Variants of a minibinder against an HxlR-type helix-turn-helix protein

The target is an HxlR-type helix-turn-helix protein from Bacteroidota.

Target sequence: MRKDNSTNAFNEKQINDSCGMAYSLSIIGGRWKPAILCRLLYGKMRYSDLKKSIANISERMLVAQLRELESEQVVRRIVHPVVPPRVEYELTELGLTMKQMLKAMSEWGNMHRNKVQGTESQIPVDTCI

Starting binder sequence: SEEEEIEEELEKLSSEEREDFVDNVADYLAYDLMDKFDEEIGKALKKLRKMKDSSASELFNFALKKLMKILGMDKKSAMKLLKKMIKLAQ

Modelled complex:
């Protein structure tokens, strides 16, 4: 019944590997990565400023998320050659290509919240204009 | 003493400057986390961020202890670093 048209034969791995949306979410998906990326759209940030800007993220989680975004070449770490070293994060040139996508996601999210929950968008967390 | 001098300088910081000092120490400790994971550093960062309202003596001694224990700095090097972090916060 369900298997007769190759639909049940879908290779879930093949769909993930071939779907641009699934691939994109494998890089930037989850609760934390979009929030980090949206903050960095506004310019480079110190680690502590990022930590404070994202509600409820732990130090361990922030470090892990930044490492993953760095490994995907969308975020880079800047170490200023001073003593003590000053460490900042910013979007790479590749990371900046996500700007319109992130803004569209934020705008849609704000719209949905307003229409379904009747709540105006929260400025600090959802200001990815 | 040099310790007392550092504590006096830290005491002079405004509330905003005190938070910047805490952030400077946190950023430096977190730099090591980016190179490898260390649960002890994570615990230190969590406590350090809660100490922005602690006395200058408590904050200084905690930061000094963590720089020495976690990063292996000798006391003089750690104290020199903390003095620079105070100046950066000003």
């Amino acid at each position: 019944m369900r298997k007769d048209n190759s639909t049940n034969a879908f290779n879930e791995k093949q769909i993930n590997d071939s779907c641009g949306m699934a691939y994109s979410l494998s890089i930037i998906g989850g609760r934390w990565k979009p929030a980090i990326l949206c903050r960095l759209l506004y310019g480079k940030m110190r680690y502590s400023d990022l930590k404070k800007s994202i509600a409820n993220i732990s130090e361990r989680m922030l470090v892990a998320q930044l490492r993953e975004l760095e490994s995907e070449q969308v975020v880079r770490r800047i170490v200023h050659p001073v003593v003590p070293p000053r460490v900042e994060y910013e979007l790479t040139e590749l990371g900046l290509t996500m700007k319109q996508m992130l803004k569209a996601m934020s705008e849609w999210g704000n719209m949905h919240r307003n229409k379904v929950q009747g709540t105006e968008s929260q400025i600090p967390v959802d200001t990815c204009i | 003493s040099e310790e007392e001098e550092i504590e006096e300088e830290l005491e002079k910081l405004s509330s905003e400057e005190r938070e910047d000092f805490v952030d400077n120490v946190a950023d430096y400790l977190a730099y090591d986390l980016m190179d490898k994971f260390d649960e002890e550093i994570g615990k230190a960062l969590k406590k350090l961020r809660k100490m922005k309202d602690s006395s200058a003596s408590e904050l200084f001694n905690f930061a000094l202890k963590k720089l020495m224990k976690i990063l292996g700095m000798d006391k003089k090097s750690a104290m020199k670093l903390l003095k620079k972090m105070i100046k950066l916060a000003q």

Every structure and every effect on binding described here is computed, not measured.

Variant 1 changes A to S at position 26, L to K at position 81 and K to E at position 84. It is predicted to associate with the target less readily than the starting design. In helix 5, binder L81 and K84 originally rest on target P84 and V83, while A26 in helix 2 grazes target S48. Lysine may suit the nonpolar loop less well than leucine, but there is no reliable model of the new complex to check.

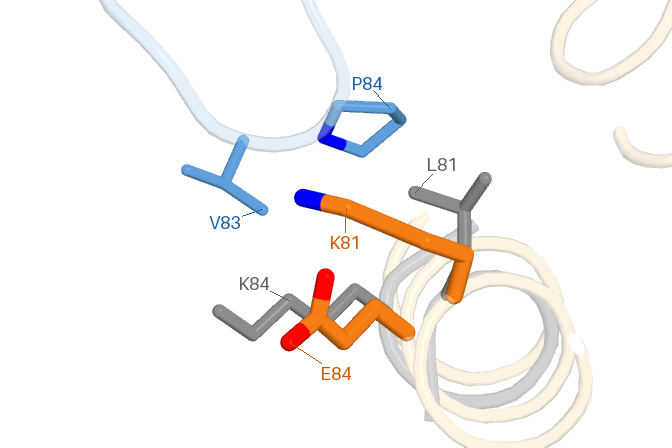
K to E at position 84 and L to K at position 81 near target V83 and P84, with old side chains gray, new ones orange and target residues blue. These views use one predicted model apiece and draw its polar contacts as dashes; a bond that most other predictions lack is treated as absent in the text.

Variant 2 changes K to G at position 36 and R to W at position 49. Predicted affinity is greatly reduced. The binder's loop residue K36 has no steady partner, but R49 in helix 3 hydrogen-bonds to target S48 and forms a salt bridge with target E59. Tryptophan cannot supply that charge, a plausible cause, though its placement is uncertain.

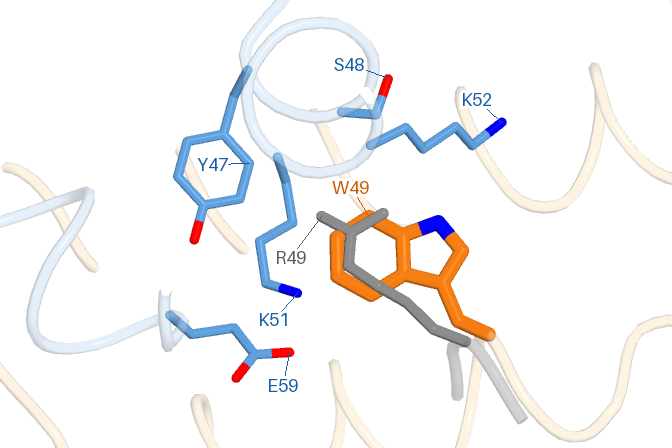
R to W at position 49, with target S48, K51 and E59.

Variant 3 changes F to Y at position 37 and L to P at position 81. According to the prediction, it holds the target about as well as the starting design, which stays in place. Binder F37, in a loop, lies against target R60, and tyrosine also reaches target V63. Proline at 81 nearly loses touch with target P84. The effects may cancel, or both may be small.

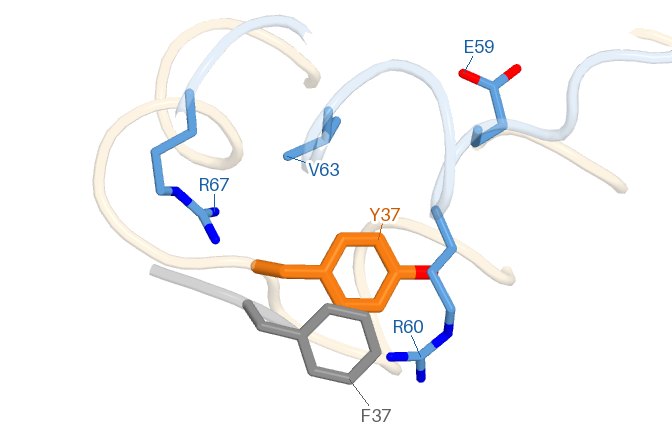
F to Y at position 37, with target R60 and V63.

Variant 4 changes Y to N at position 31 and G to E at position 42. Following these mutations, the complex shows improved predicted binding, and both are carried forward. Binder Y31 in helix 2 leans on target V79 and V87. Asparagine keeps the V87 contact and hydrogen-bonds to target Y89 and the backbone of target R77. In helix 3, where glycine only brushes target E59, glutamate forms a salt bridge with target R60. Either set of polar contacts could explain the gain.

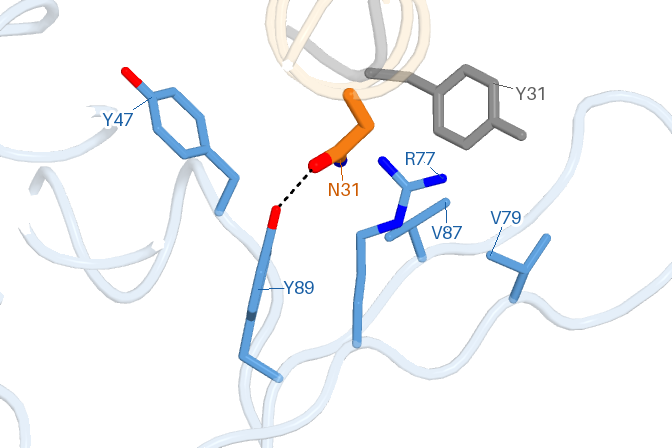
Y to N at position 31, with target R77, V87 and Y89.

Variant 5, with D to E at position 23, Y to M at position 28 and F to M at position 37, greatly weakens modelled binding and yields no dependable bound structure. Beforehand, binder D23 pairs with target R46 and K52, Y28 covers target P84 and P85, and F37 meets target E59, R60 and V63. With three patches altered together, none can be singled out.

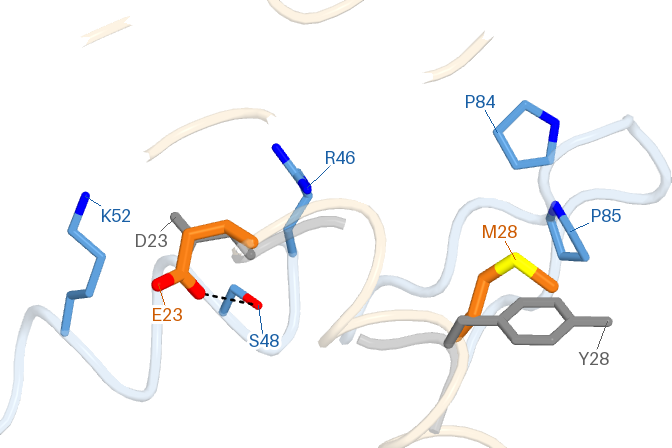
D to E at position 23 and Y to M at position 28, with target R46, K52, P84 and P85.

Variant 6 changes D to L at position 23 and K to Y at position 84. It is expected to associate far less readily than the best design so far. Its bound arrangement is unresolved, but leucine cannot replace the aspartate's salt bridges to target R46 and K52. A bulky tyrosine where lysine meets target V83 may add to the cost.

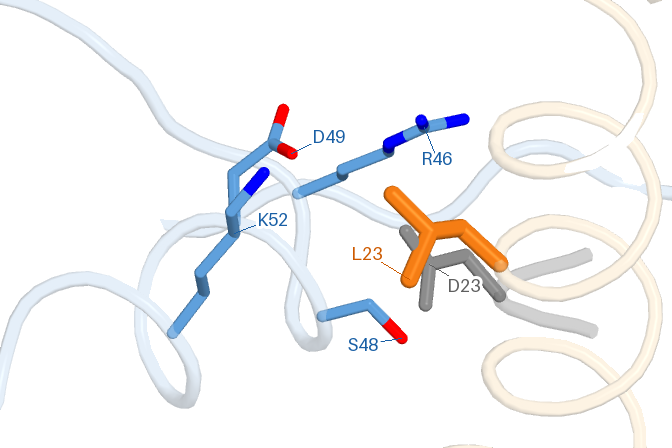
D to L at position 23, with target R46, S48, D49 and K52.

Variant 7 changes L to Y at position 45. Computed affinity falls sharply. Binder L45 in helix 3 sits against target E59, and with tyrosine the binder can no longer be placed with confidence. This lone mutation suggests there is little room for a large aromatic ring.

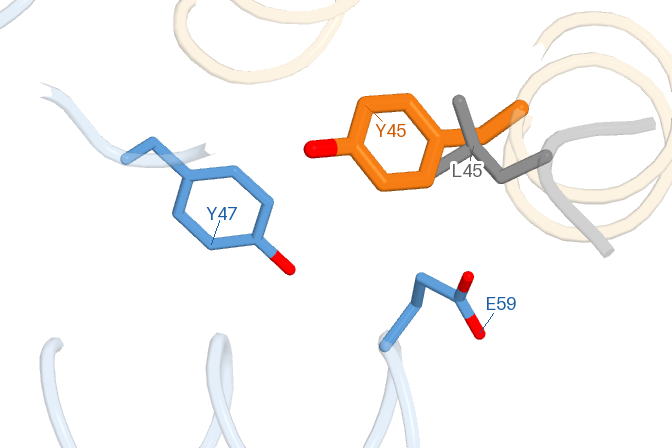
L to Y at position 45, with target Y47 and E59.

Variant 8 changes F to M at position 37, E to K at position 39 and L to Q at position 88. The prediction makes it much worse at holding the target, with no trustworthy geometry. The mutations remove the ring beside target E59, R60 and V63, put a positive charge near target R60, and make a contact with target P84 polar. Charge repulsion is one possible cause.

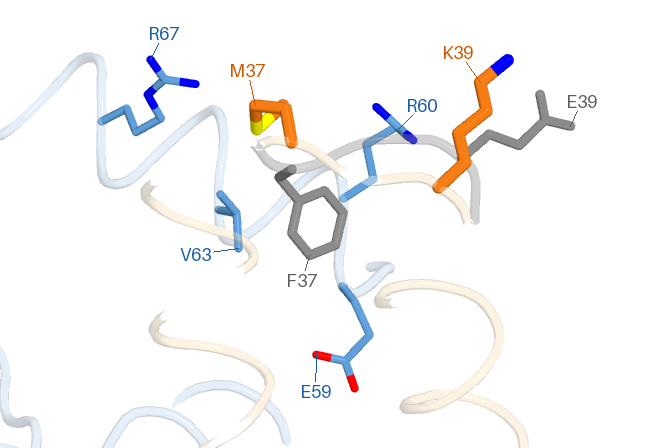
F to M at position 37 and E to K at position 39, with target E59, R60 and V63.

Variant 9 changes L to P at position 45 and K to I at position 84. The resulting complex shows severely impaired predicted binding and an uncertain structure. The original residues touch target E59 and V83, respectively. Proline lacks a backbone amide hydrogen and may distort helix 3, though the isoleucine could also contribute.

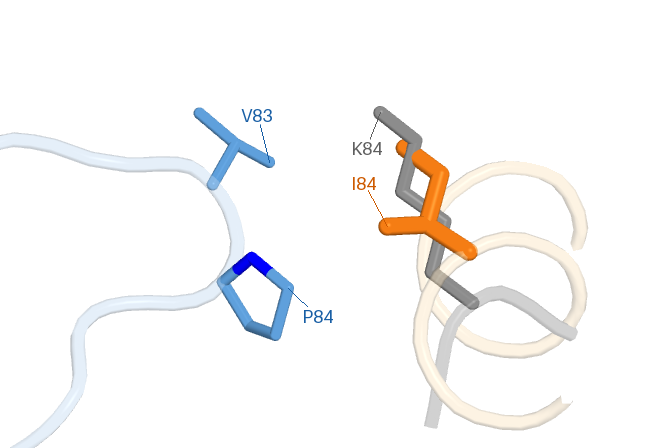
K to I at position 84, with target V83 and P84.

Variant 10, with D to H at position 27 and L to V at position 45, is predicted to weaken binding greatly. Binder D27 in helix 2 forms a salt bridge with target R46 and hydrogen-bonds to both the side chain and backbone of target S48. Histidine probably cannot reproduce this network, and the shorter valine may fall short of target E59. No clear docking emerges to separate these explanations.

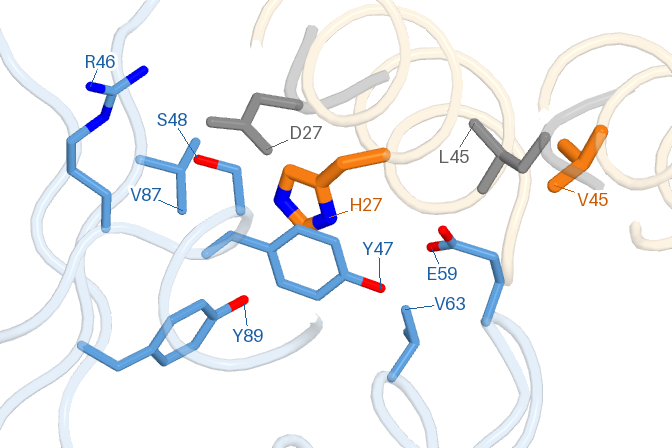
D to H at position 27 and L to V at position 45, with target R46, S48 and E59.

Variant 11 changes F to A at position 37. It is predicted to associate more readily than variant 4 and becomes the best design so far. Alanine gives up the ring's contacts with target E59, R60 and V63 and only skims target R67. Nearby, binder L33 gains target V63, M34 gains target L66, and N31 trades its hydrogen bond to target Y89 for one to target R77. The smaller residue may let its neighbors settle, although binder D23 loses its salt bridge to target R46 and Y28 leaves target P84.

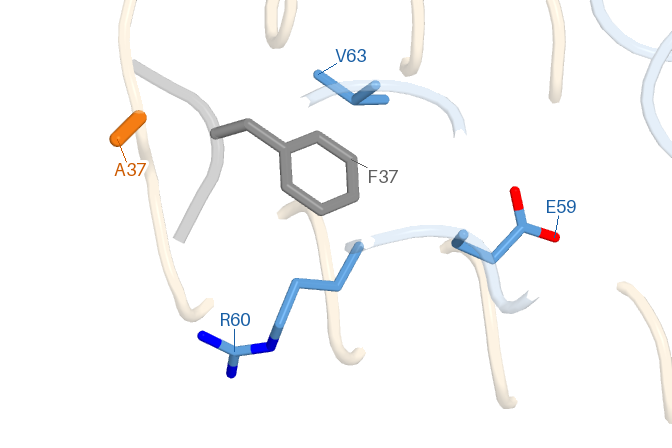
F to A at position 37, with target E59, R60 and V63.

Variant 12 changes N to D at position 24, Y to M at position 28 and M to Y at position 34. Predicted affinity is much lower. Binder D24 turns a hydrogen bond with target R46 into a salt bridge, and Y34 keeps the methionine's packing while adding hydrogen bonds to target R67 and E70. These gains do not explain the result. The clearest loss is at binder position 28, where methionine hardly reaches target P85, so the aromatic ring may matter.

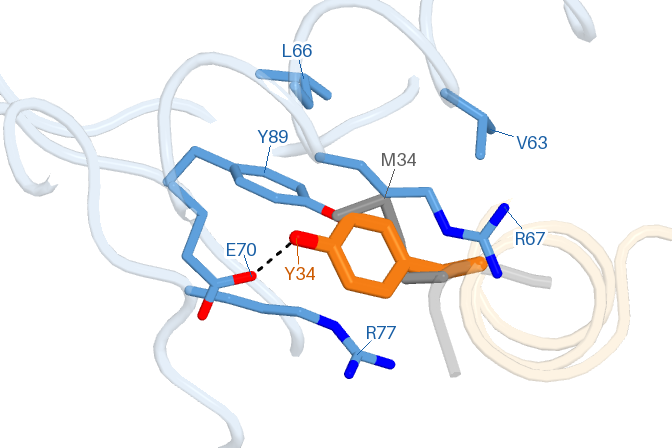
M to Y at position 34, with target V63, R67, E70 and Y89.

Variant 13 changes D to E at position 20. According to the prediction, the binder holds the target better, and the mutation is kept. The aspartate in helix 2 scarcely reaches target R46, whereas glutamate forms a salt bridge with it. The extra methylene apparently brings the same charge within range.

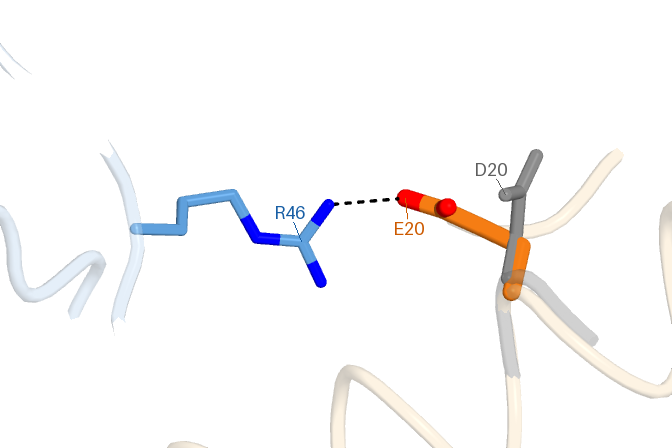
D to E at position 20, with target R46.

Variant 14 changes D to E at position 32, A to F at position 37 and L to R at position 88. Following these mutations, modelled binding improves, and all three are kept. Binder R88 in helix 5 retains the leucine's packing against target P84 and adds a hydrogen bond to that residue's backbone. Binder F37 regains target E59, R60 and V63, while E32 just brushes target P85. Elsewhere, binder D35 pairs with target R67, Y28 returns to target P84, and N31 switches from target R77 back to Y89. Since alanine alone is favored at 37 in variant 11, the gain may come from the accompanying mutations.

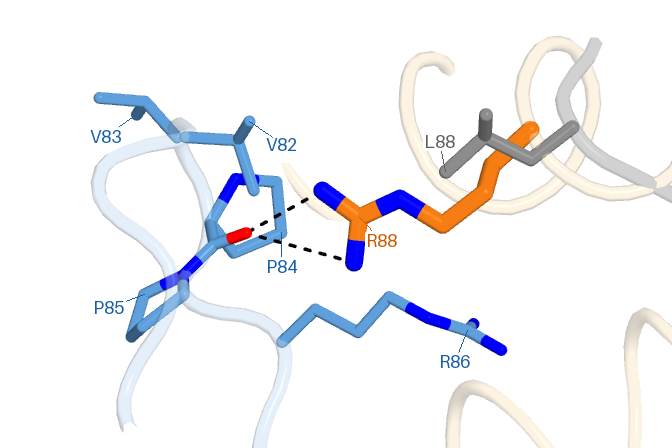
L to R at position 88, with target V83, P84 and P85.

Variant 15, with K to P at position 84, leaves predicted binding about as it is and is not kept. Both side chains lie against target P84, and binder R88 gains a hydrogen bond to the backbone of target V83. The lysine's charge seems dispensable here.

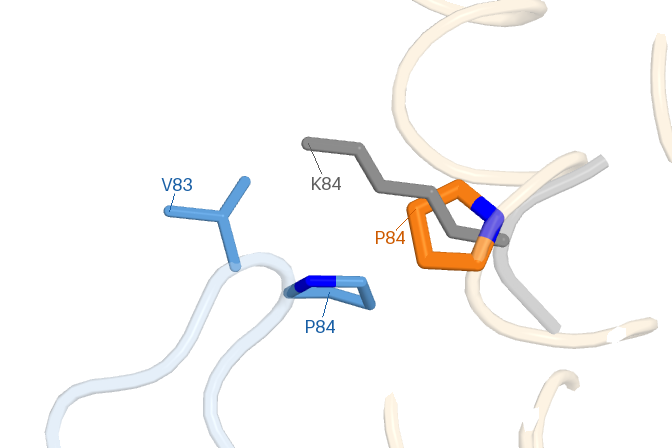
K to P at binder position 84, with target V83 and P84.

Variant 16 changes D to E at position 23. It is predicted to associate less readily than the best design so far. Glutamate hydrogen-bonds to target S48 but loses the salt bridges to target R46 and K52, and binder R49 loses its own bond to target S48. At this point on helix 2, extra length seems to carry the charge out of position.

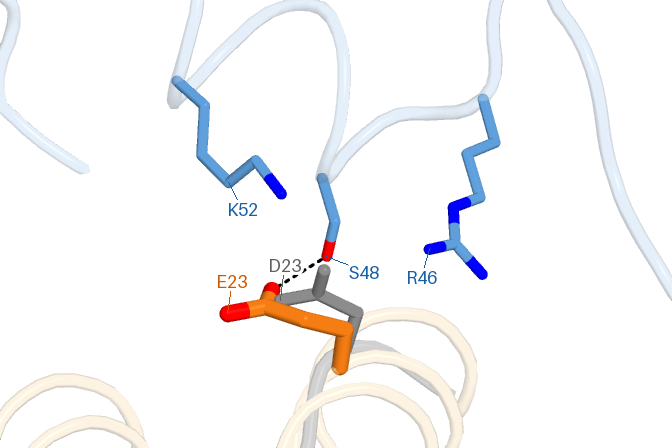
D to E at position 23, with target R46, S48 and K52.

Variant 17 changes N to Q at position 24. Computed affinity is essentially unchanged, and the mutation is not kept. Glutamine loses the hydrogen bond to target R46, and binder D23 loses its salt bridge there. New contacts from binder K84 and R88 to target V83 may compensate.

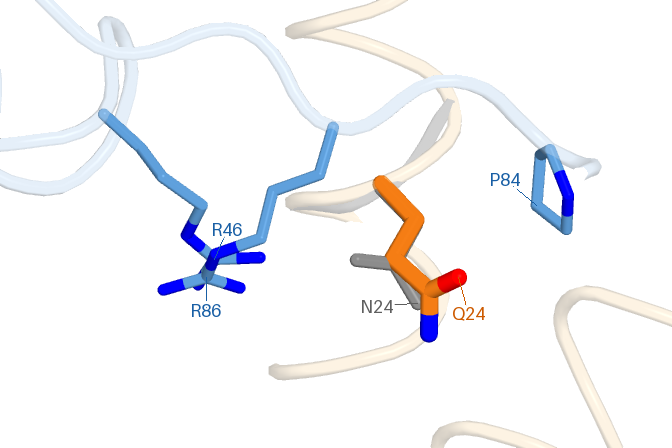
N to Q at position 24, with target R46, P84 and R86.

The best design overall is variant 14, predicted to bind far better than the start. It carries D to E at position 20, Y to N at position 31, D to E at position 32, G to E at position 42 and L to R at position 88.

Final binder sequence: SEEEEIEEELEKLSSEEREEFVDNVADYLANELMDKFDEEIEKALKKLRKMKDSSASELFNFALKKLMKILGMDKKSAMKLLKKMIKRAQ

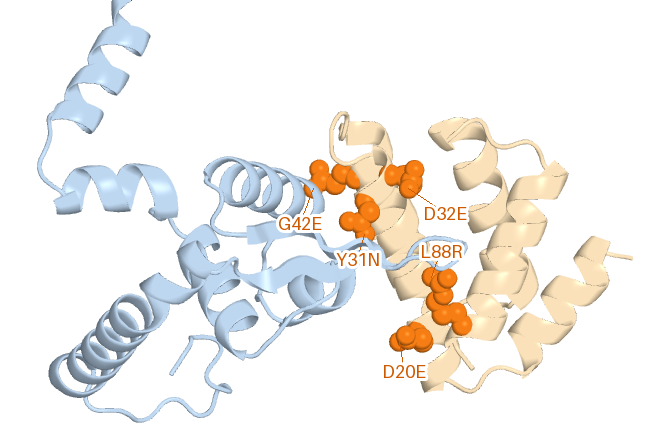
The whole final complex, with the target pale blue, the binder pale orange and side chains that differ from the start as orange spheres.

The predictions favor an acidic face on binder helix 2 against target R46, S48 and K52, with glutamate at 19 and 20 and aspartate at 23 and 27. Length matters as well as charge, since the longer acid helps at 20 and hurts at 23. In helix 3, they favor binder E42 and R49 opposite target R60 and E59, with leucine at 45 between them. Binder N31 and M34 supply a small polar group and a flexible nonpolar one near target Y89. The target's P84 and P85 loop appears best served by an aromatic ring at binder position 28 and aliphatic packing from 81, 85 and 88, where arginine can also reach the target backbone.

Binder position 37 accommodates alanine or phenylalanine, 24 tolerates glutamine, and 84 tolerates proline. The predictions argue directly against tyrosine at 45. Less certainly, because the evidence comes from combined mutations, they disfavor removing the charges at 23, 27 or 49, methionine at 28 or 37, and proline or valine at 45.